Student: How does an antibody grip a site crowded with lysines and arginines around a small nonpolar patch? The target is a DUF951 domain-containing protein.

Target: MDVQVGDILLMKKPHPCGERQFSVGRVGMDFRIRCTGCGREVMIPRAKVERNIKKIFRNGEEVEKNPPKPSQDSSI

Starting Fv: VH: QVQLVQSGAEVKKPGASVKVSCKASGYTFTDYYINWVRQAPGQGLEWMGDIDAEDDDGQYDKKFQGRVTMTRDTSISTAYMELSRLRSDDTAVYYCARDMWMDEYYDGMDVWGQGTTVTVSS VL: DIQMTQSPSFLSASVGDRVTITCRASQGISLSLAWYQQKPEKAPKRLIYAYSNLASGVPSRFSGSGSGTEFTLTISSLQPEDFATYYCQQEYSDYYTFGQGTKLEIK

Modelled complex:
């Protein structure tokens, strides 16, 4: 799944505070995400985060969760 | 007050199917995953798979792929597990358990059903 | 598949004893480990989540430690109600796996 630092994740399941949106602070085998409602930051395994993603927003726009891999281009 | 109540014991012949129900109460059913775990007599716990209560999508352990279907009906807050082509080594107690999203990390299976005994005998 | 191996498989102890149960993962699972207690003919009960956090209502004599591949459940002073089978479970991957269990009996 194409999740990047700075993305806003809309989750299928709410944070205990009721908010469903999380900002991404770190990507890798674990994600660091922050609840946008209460500011709580959590470290969660990639697999659990990815399963819970309903939508991804990047720069205010919804992006495709699993985009086609872009073609490699050797020109500048 | 939060509870999962499962359907009653079943006796089946080899080759049959069984469908176990798990009725949730005391919480928002669609906010949780429902896991299915079985335990053969005298044996340990074996995770079978889960279902997202919101979107009726399941994921299954490879051991059960092709034989198990996990579903739910949100109108009655009930999850189901159906296991087909039963054989004698499917004799076990089958549990449902909810899985909770927590603010620091994924919290595991906090509430379990009482278990459903399925006996497969010729 | 992430395999979980518990030791010992069987343990005999007296009330008041300090008991330690070990769980080893076949690969790193970070801190994503839970411990469950199961009494005969009962559903499992969660004791510990995220390797060291006590579940609500669990007595403070239970504690968890470890990281990576090696984890330990400790009961500091065994009580009569603690005789049960104990399971570890990894929560790191898309699918869960349990240890084979540790049966704790009264001496």
């Amino acid at each position: 799944m194409d999740v990047q630092v700075g993305d806003i994740l809309l989750m299928k399941k709410p944070h205990p505070c009721g908010e469903r949106q999380f900002s991404v602070g770190r990507v890798g085998m674990d994600f660091r995400i922050r609840c946008t409602g209460c500011g709580r930051e959590v470290m969660i395994p990639r697999a659990k985060v990815e399963r819970n993603i309903k939508k991804i927003f990047r720069n205010g726009e919804e992006v495709e969760k699993n985009p086609p891999k872009p073609s490699q281009d050797s020109s500048i | 007050q939060v509870q999962l109540v499962q359907s009653g014991a079943e006796v089946k012949k080899p080759g049959a199917s069984v469908k176990v129900s798990c009725k949730a109460s005391g919480y928002t059913f669609t906010d949780y995953y429902i896991n299915w775990v079985r335990q053969a007599p005298g044996q340990g716990l074996e995770w079978m798979g889960d279902i997202d209560a919101e979107d009726d999508d399941g994921q299954y352990d490879k051991k059960f792929q092709g034989r198990v279907t996990m579903t739910r009906d949100t109108s009655i807050s009930t999850a189901y597990m159906e296991l087909s082509r039963l054989r004698s080594d499917d004799t076990a107690v089958y549990y449902c358990a909810r899985d909770m999203w927590m603010d620091e990390y994924y919290d595991g299976m906090d509430v379990w059903g009482q278990g459903t005994t399925v006996t497969v005998s010729s | 598949d992430i395999q979980m191996t518990q030791s010992p498989s069987f343990l005999s102890a007296s009330v008041g004893d300090r008991v330690t149960i070990t769980c080893r993962a076949s690969q790193g699972i970070s801190l994503s480990l839970a411990w469950y207690q199961q009494k005969p003919e009962k559903a499992p009960k969660r004791l510990i989540y995220a390797y060291s956090n006590l579940a609500s209502g669990v007595p403070s004599r239970f504690s968890g430690s470890g990281s990576g591949t090696e984890f330990t459940l400790t009961i500091s002073s065994l009580q009569p109600e603690d005789f049960a089978t104990y399971y570890c479970q990894q929560e790191y991957s898309d699918y869960y796996t349990f240890g084979q269990g540790t049966k704790l009996e009264i001496k």

Tutor: It must accommodate positive charges that are costly to bury unpaired. Every structure here, and every gain, loss or tie, is computed rather than measured. Numbering runs sequentially along each chain, and each mutant builds on the incumbent, the best design so far.

Student: What about heavy-chain E54D/D103S/Y106G? E54 grazes target K12, K13 and R20, D103 salt-bridges target R40, and Y106 rests against target K48.

Tutor: Predicted binding is similar, so the start stays. The bridge and packing disappear, suggesting neither is essential here.

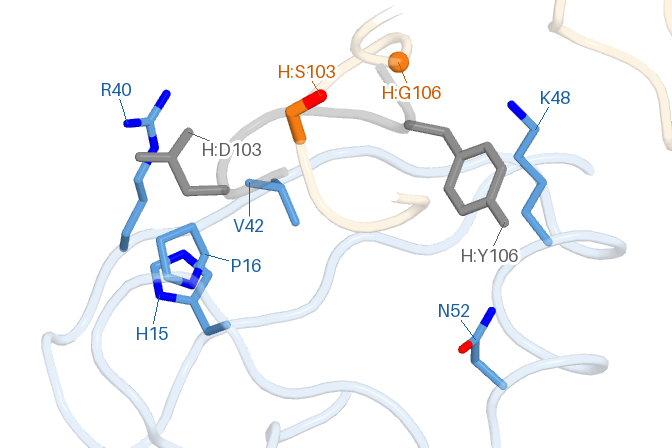
Heavy-chain D103S/Y106G near target R40 and K48, with old side chains gray, new ones orange and target residues blue. Here and below, any dashes link polar atoms that lie close in one sampled model; the text counts only contacts that most of the models share.

Student: And heavy-chain Y33N/Q59N? Both residues lie against target R51, and Y33 also meets target K13 and hydrogen-bonds target N52.

Tutor: This mutant is predicted to diminish binding. It cannot be placed reliably, but shorter side chains may sacrifice packing.

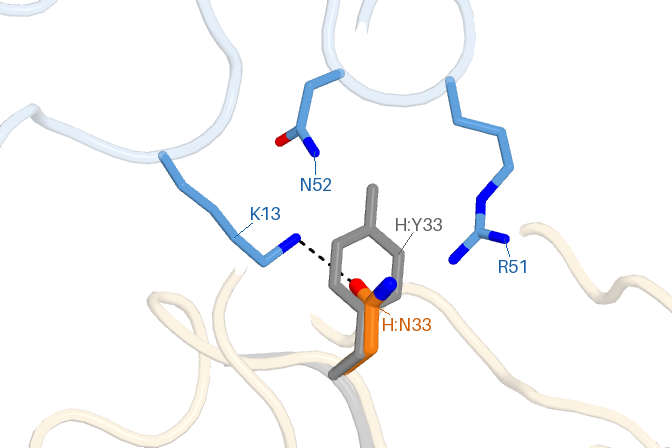
Heavy-chain Y33N near target K13, R51 and N52.

Student: Heavy-chain M102I with light-chain N94 replacing aspartate, D94N? The originals only brush target P16 and A47, respectively.

Tutor: Predicted binding is stronger, making this the incumbent. I102 nestles against target F22, V42 and I44, while N94 contacts target A47 and R51, hydrogen-bonding the former's backbone. Nonpolar burial and the new bond could both help.

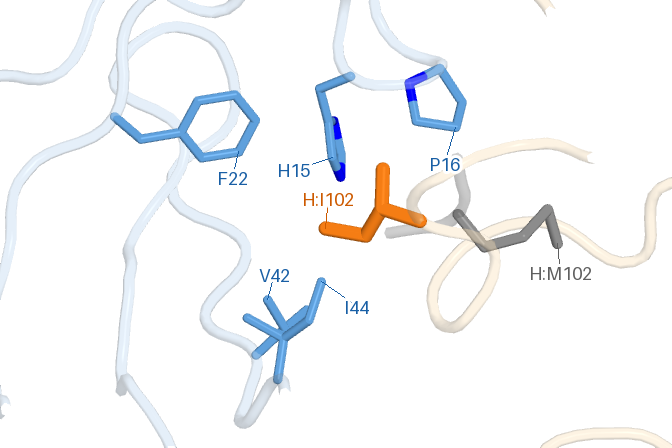
Heavy-chain M102I near target F22, V42 and I44.

Student: Heavy-chain T30D with light-chain S32L? T30's backbone hydrogen-bonds target K13, and S32 skims target P45.

Tutor: Predicted binding holds level, and the incumbent stays. The backbone bond needs no particular side chain and survives. L32 meets target P45, but lost packing elsewhere may offset that.

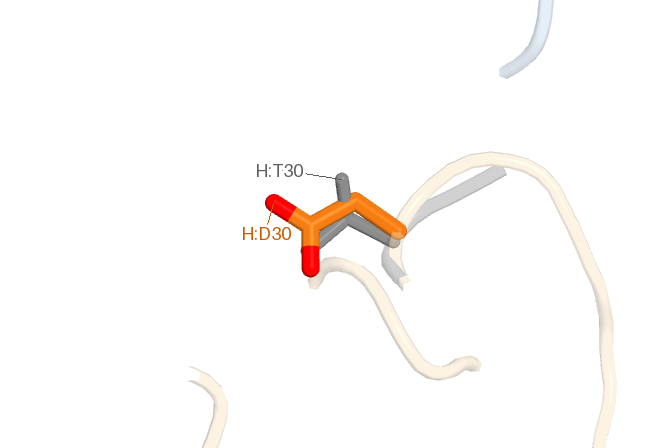
Heavy-chain T30D, with no target residue close enough to draw.

Student: Heavy-chain D50R with light-chain S30R/S93L? D50 salt-bridges target R51, while the serines graze target D30 and K48.

Tutor: Predicted binding is far weaker, with no trustworthy pose. Arginine facing target R51 probably brings repulsion, though the other mutations may contribute.

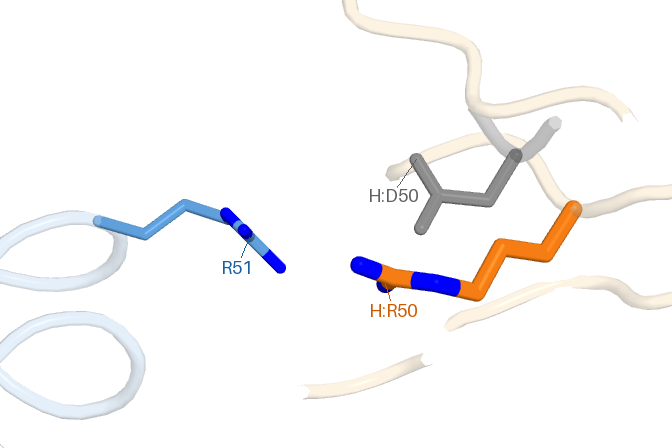
Heavy-chain D50R beside target R51.

Student: Heavy-chain Y32N/Y33A? Y32 brushes target K13, and Y33 engages target K13, R51 and N52.

Tutor: The pair is predicted to diminish binding. The geometry is uncertain, but alanine lacks Y33's ring and hydroxyl, a plausible cost.

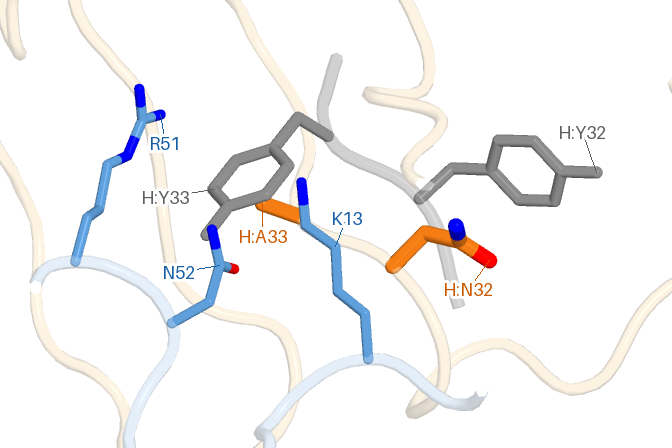
Heavy-chain Y32N/Y33A near target K13, R51 and N52.

Student: Heavy-chain M100Q/E104D/Y106K? M100 touches target P16, E104 engages target R40 and V42, and Y106 now lacks a stable partner.

Tutor: Little changes in predicted binding, so none is kept. Q100 and K106 make no lasting contact, while D104 retains the salt bridge to target R40, suggesting a shorter acid suffices.

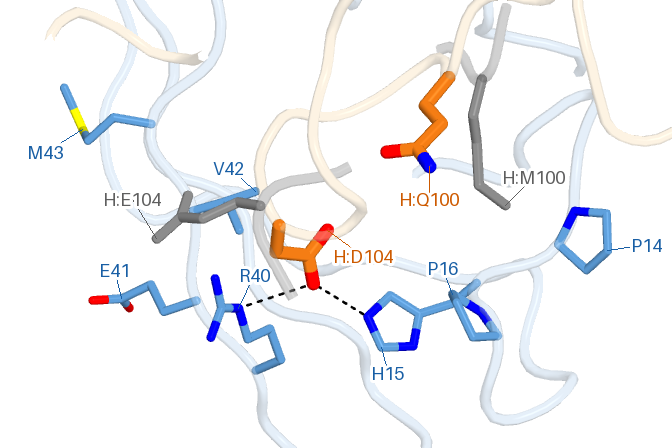
Heavy-chain M100Q/E104D near target P16, R40 and V42.

Student: Heavy-chain Y33D/W101Y/E104I? Y33 hydrogen-bonds target N52, W101 covers target M11, K13, F22, I44 and N52, and E104 pairs with target R40.

Tutor: Predicted binding is weaker. D33 salt-bridges target K13, but Y101 disengages and I104 keeps only target V42. The lost packing and polar bonds apparently outweigh the gains.

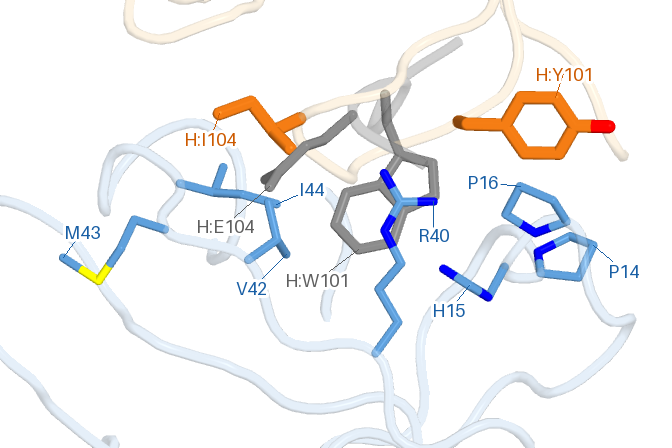
Heavy-chain W101Y/E104I near target R40, V42 and I44.

Student: Heavy-chain D50Q with light-chain Y92W? D50 pairs with target R51, and Y92 leans on target P45.

Tutor: Together they are predicted to diminish binding. Without a dependable pose, lost charge pairing and added bulk both remain possible causes.

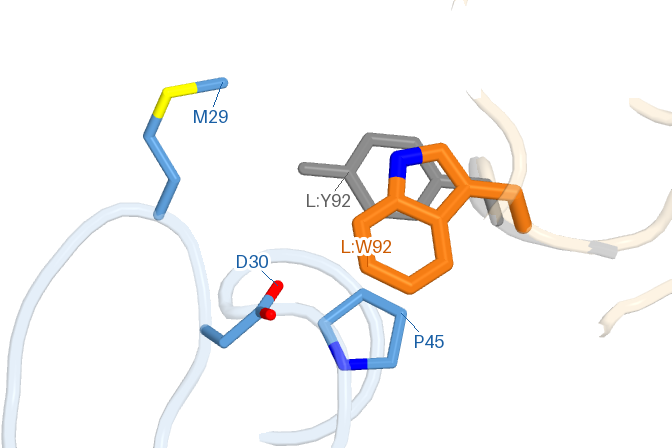
Light-chain Y92W near target M29, D30 and P45.

Student: Heavy-chain D107F with light-chain S93T? D107 has no regular partner, and S93 skims target K48.

Tutor: They are predicted to boost binding, and both carry forward. F107 settles on target P45, whose nonpolar ring suits an aromatic neighbour. T93 remains peripheral, though its contribution is not isolated.

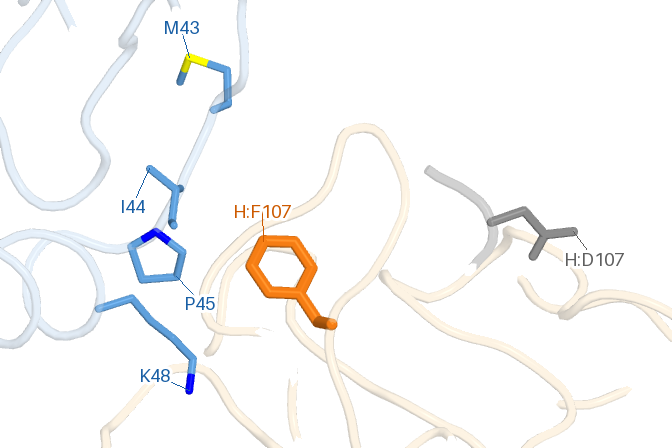
Heavy-chain D107F near target I44, P45 and K48, with the old binder overlaid on the new pose.

Student: Heavy-chain E104D/F107H? E104 contacts target H15 and R40, and F107 covers target P45.

Tutor: Weaker binding is predicted. D104 still bridges to target R40, but H107 loses contact. Since E104D appears in an earlier neutral mutant, the more polar histidine is the likelier cause.

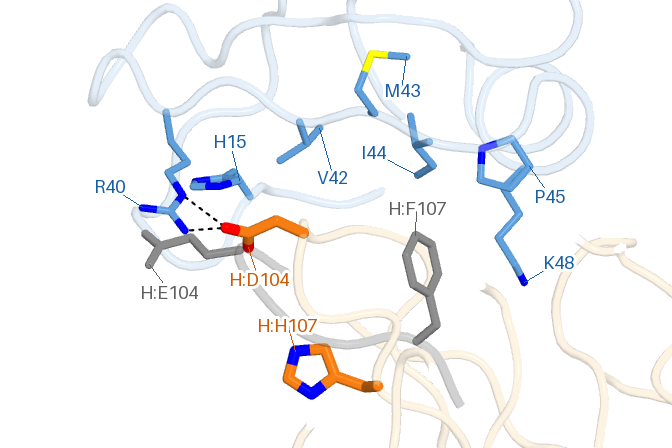
Heavy-chain E104D/F107H near target R40 and P45.

Student: Heavy-chain D52N with light-chain N94S? D52 salt-bridges target K13, and N94 engages target A47 and R51.

Tutor: This is predicted to diminish binding sharply. No reliable arrangement emerges, but asparagine removes a charge and serine may fall short of the target backbone.

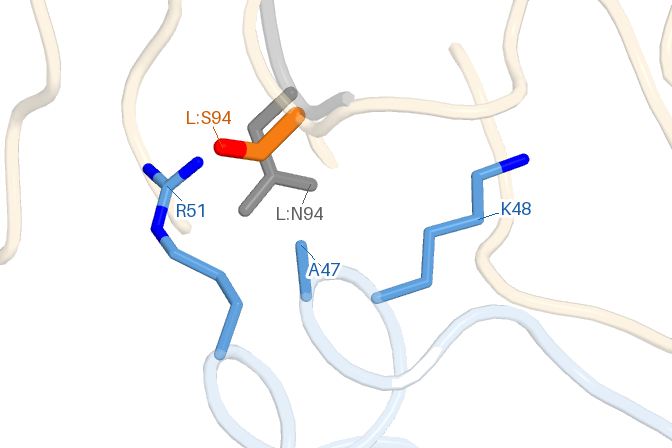
Light-chain N94S near target A47, K48 and R51.

Student: Heavy-chain Y32W/M100Q/W101G? Y32 grazes target K13, M100 is now unengaged, and W101 spans target M11, K13, F22, I33, I44 and N52.

Tutor: Predicted binding is stronger, giving a new incumbent. W32 and G101 make little contact, but Q100 meets target K13 and hydrogen-bonds target P14's backbone. Heavy-chain E54 and D57 gain salt bridges to target K54 and R51. Glycine may let the loop resettle, although no mutation earns credit alone.

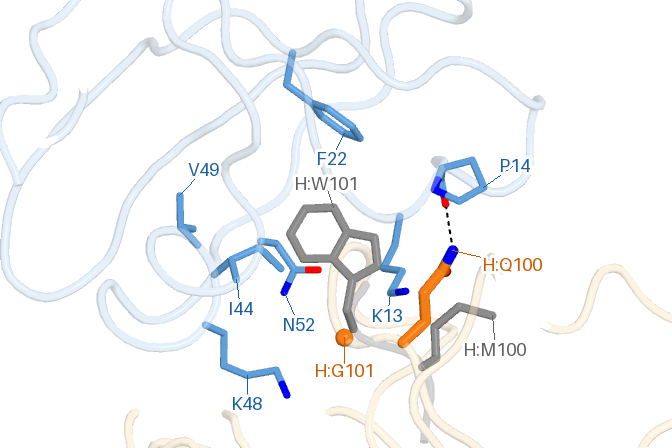
Heavy-chain M100Q/W101G near target K13, P14 and F22.

Student: Heavy-chain G101W/D103E with light-chain E91Q? G101 skims target I44 and K48, D103 engages target H15, P16 and R40, and E91 salt-bridges target K48.

Tutor: Much weaker binding is predicted. W101 regains packing, but E103 and Q91 lack their predecessors' salt bridges, and others vanish elsewhere. Restored bulk may disrupt the charge network.

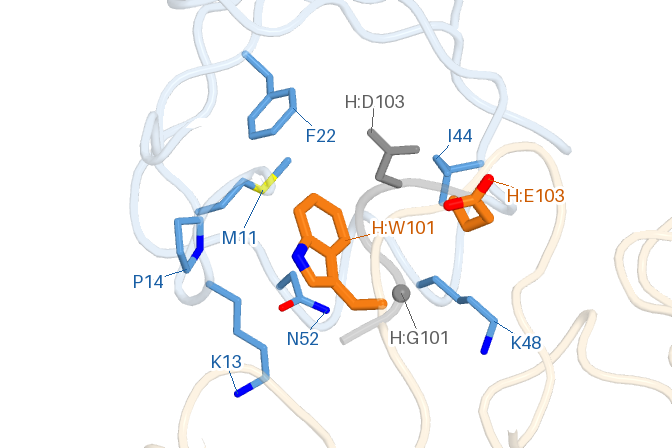
Heavy-chain G101W/D103E near target M11, K13 and I44.

Student: Heavy-chain Y33D/Q100W? Y33 contacts target K13, R51 and N52, and Q100 contacts target K13 and P14.

Tutor: The mutant is predicted to diminish binding greatly. W100 keeps the bond to target P14 and rests on target P16. D33 pairs with target K13 but abandons target R51 and N52, again suggesting charge cannot replace this tyrosine.

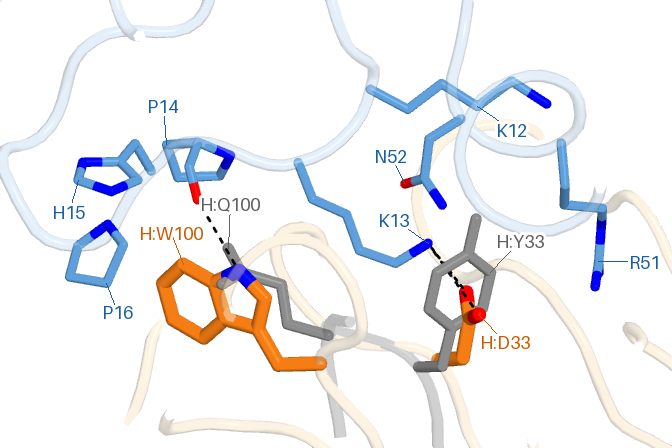
Heavy-chain Y33D/Q100W near target K13, P14 and N52.

Student: Heavy-chain E54D/D103S? E54 salt-bridges target R20 and K54, while D103 engages target H15, P16 and R40.

Tutor: Predicted binding is essentially unchanged, so the incumbent stands. Both positions lose their salt bridges, though a new hydrogen bond from heavy-chain Y105 to target R40 may partly compensate.

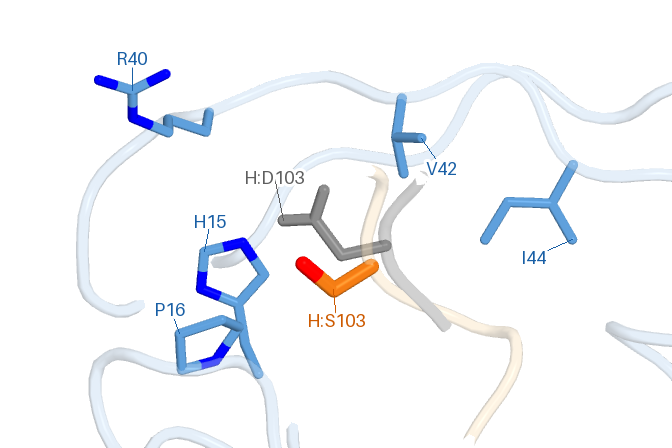
Heavy-chain D103S near target H15, P16 and R40.

Student: Which design is best overall?

Tutor: The one carrying heavy-chain Y32W/M100Q/W101G/M102I/D107F and light-chain S93T/D94N. Its predicted binding is far stronger than the start's, with moderate confidence in the interface.

Sequence: VH: QVQLVQSGAEVKKPGASVKVSCKASGYTFTDWYINWVRQAPGQGLEWMGDIDAEDDDGQYDKKFQGRVTMTRDTSISTAYMELSRLRSDDTAVYYCARDQGIDEYYFGMDVWGQGTTVTVSS VL: DIQMTQSPSFLSASVGDRVTITCRASQGISLSLAWYQQKPEKAPKRLIYAYSNLASGVPSRFSGSGSGTEFTLTISSLQPEDFATYYCQQEYTNYYTFGQGTKLEIK

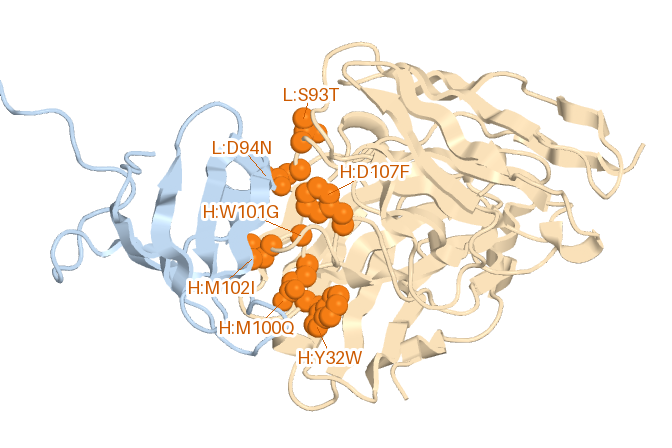
The final complex, with the target pale blue, the binder pale orange and mutated side chains as orange spheres.

Student: What does this target want from a binder?

Tutor: The predictions favor well-placed acids: heavy-chain D50 and D52 facing target R51 and K13, and probably light-chain E91 facing target K48. They also favor heavy-chain tyrosine at 33 against target K13, R51 and N52, branched nonpolar heavy-chain I102 against target F22, and aromatic heavy-chain F107 over target P45. The amides of heavy-chain Q100 and light-chain N94 reach the target backbone, the former alongside a small heavy-chain G101.

They disfavor neutralizing or reversing those acids and replacing those aromatics with smaller or more polar residues, whereas heavy-chain E54 and D103 appear more tolerant. Because the mutations come in groups, each preference remains an inference.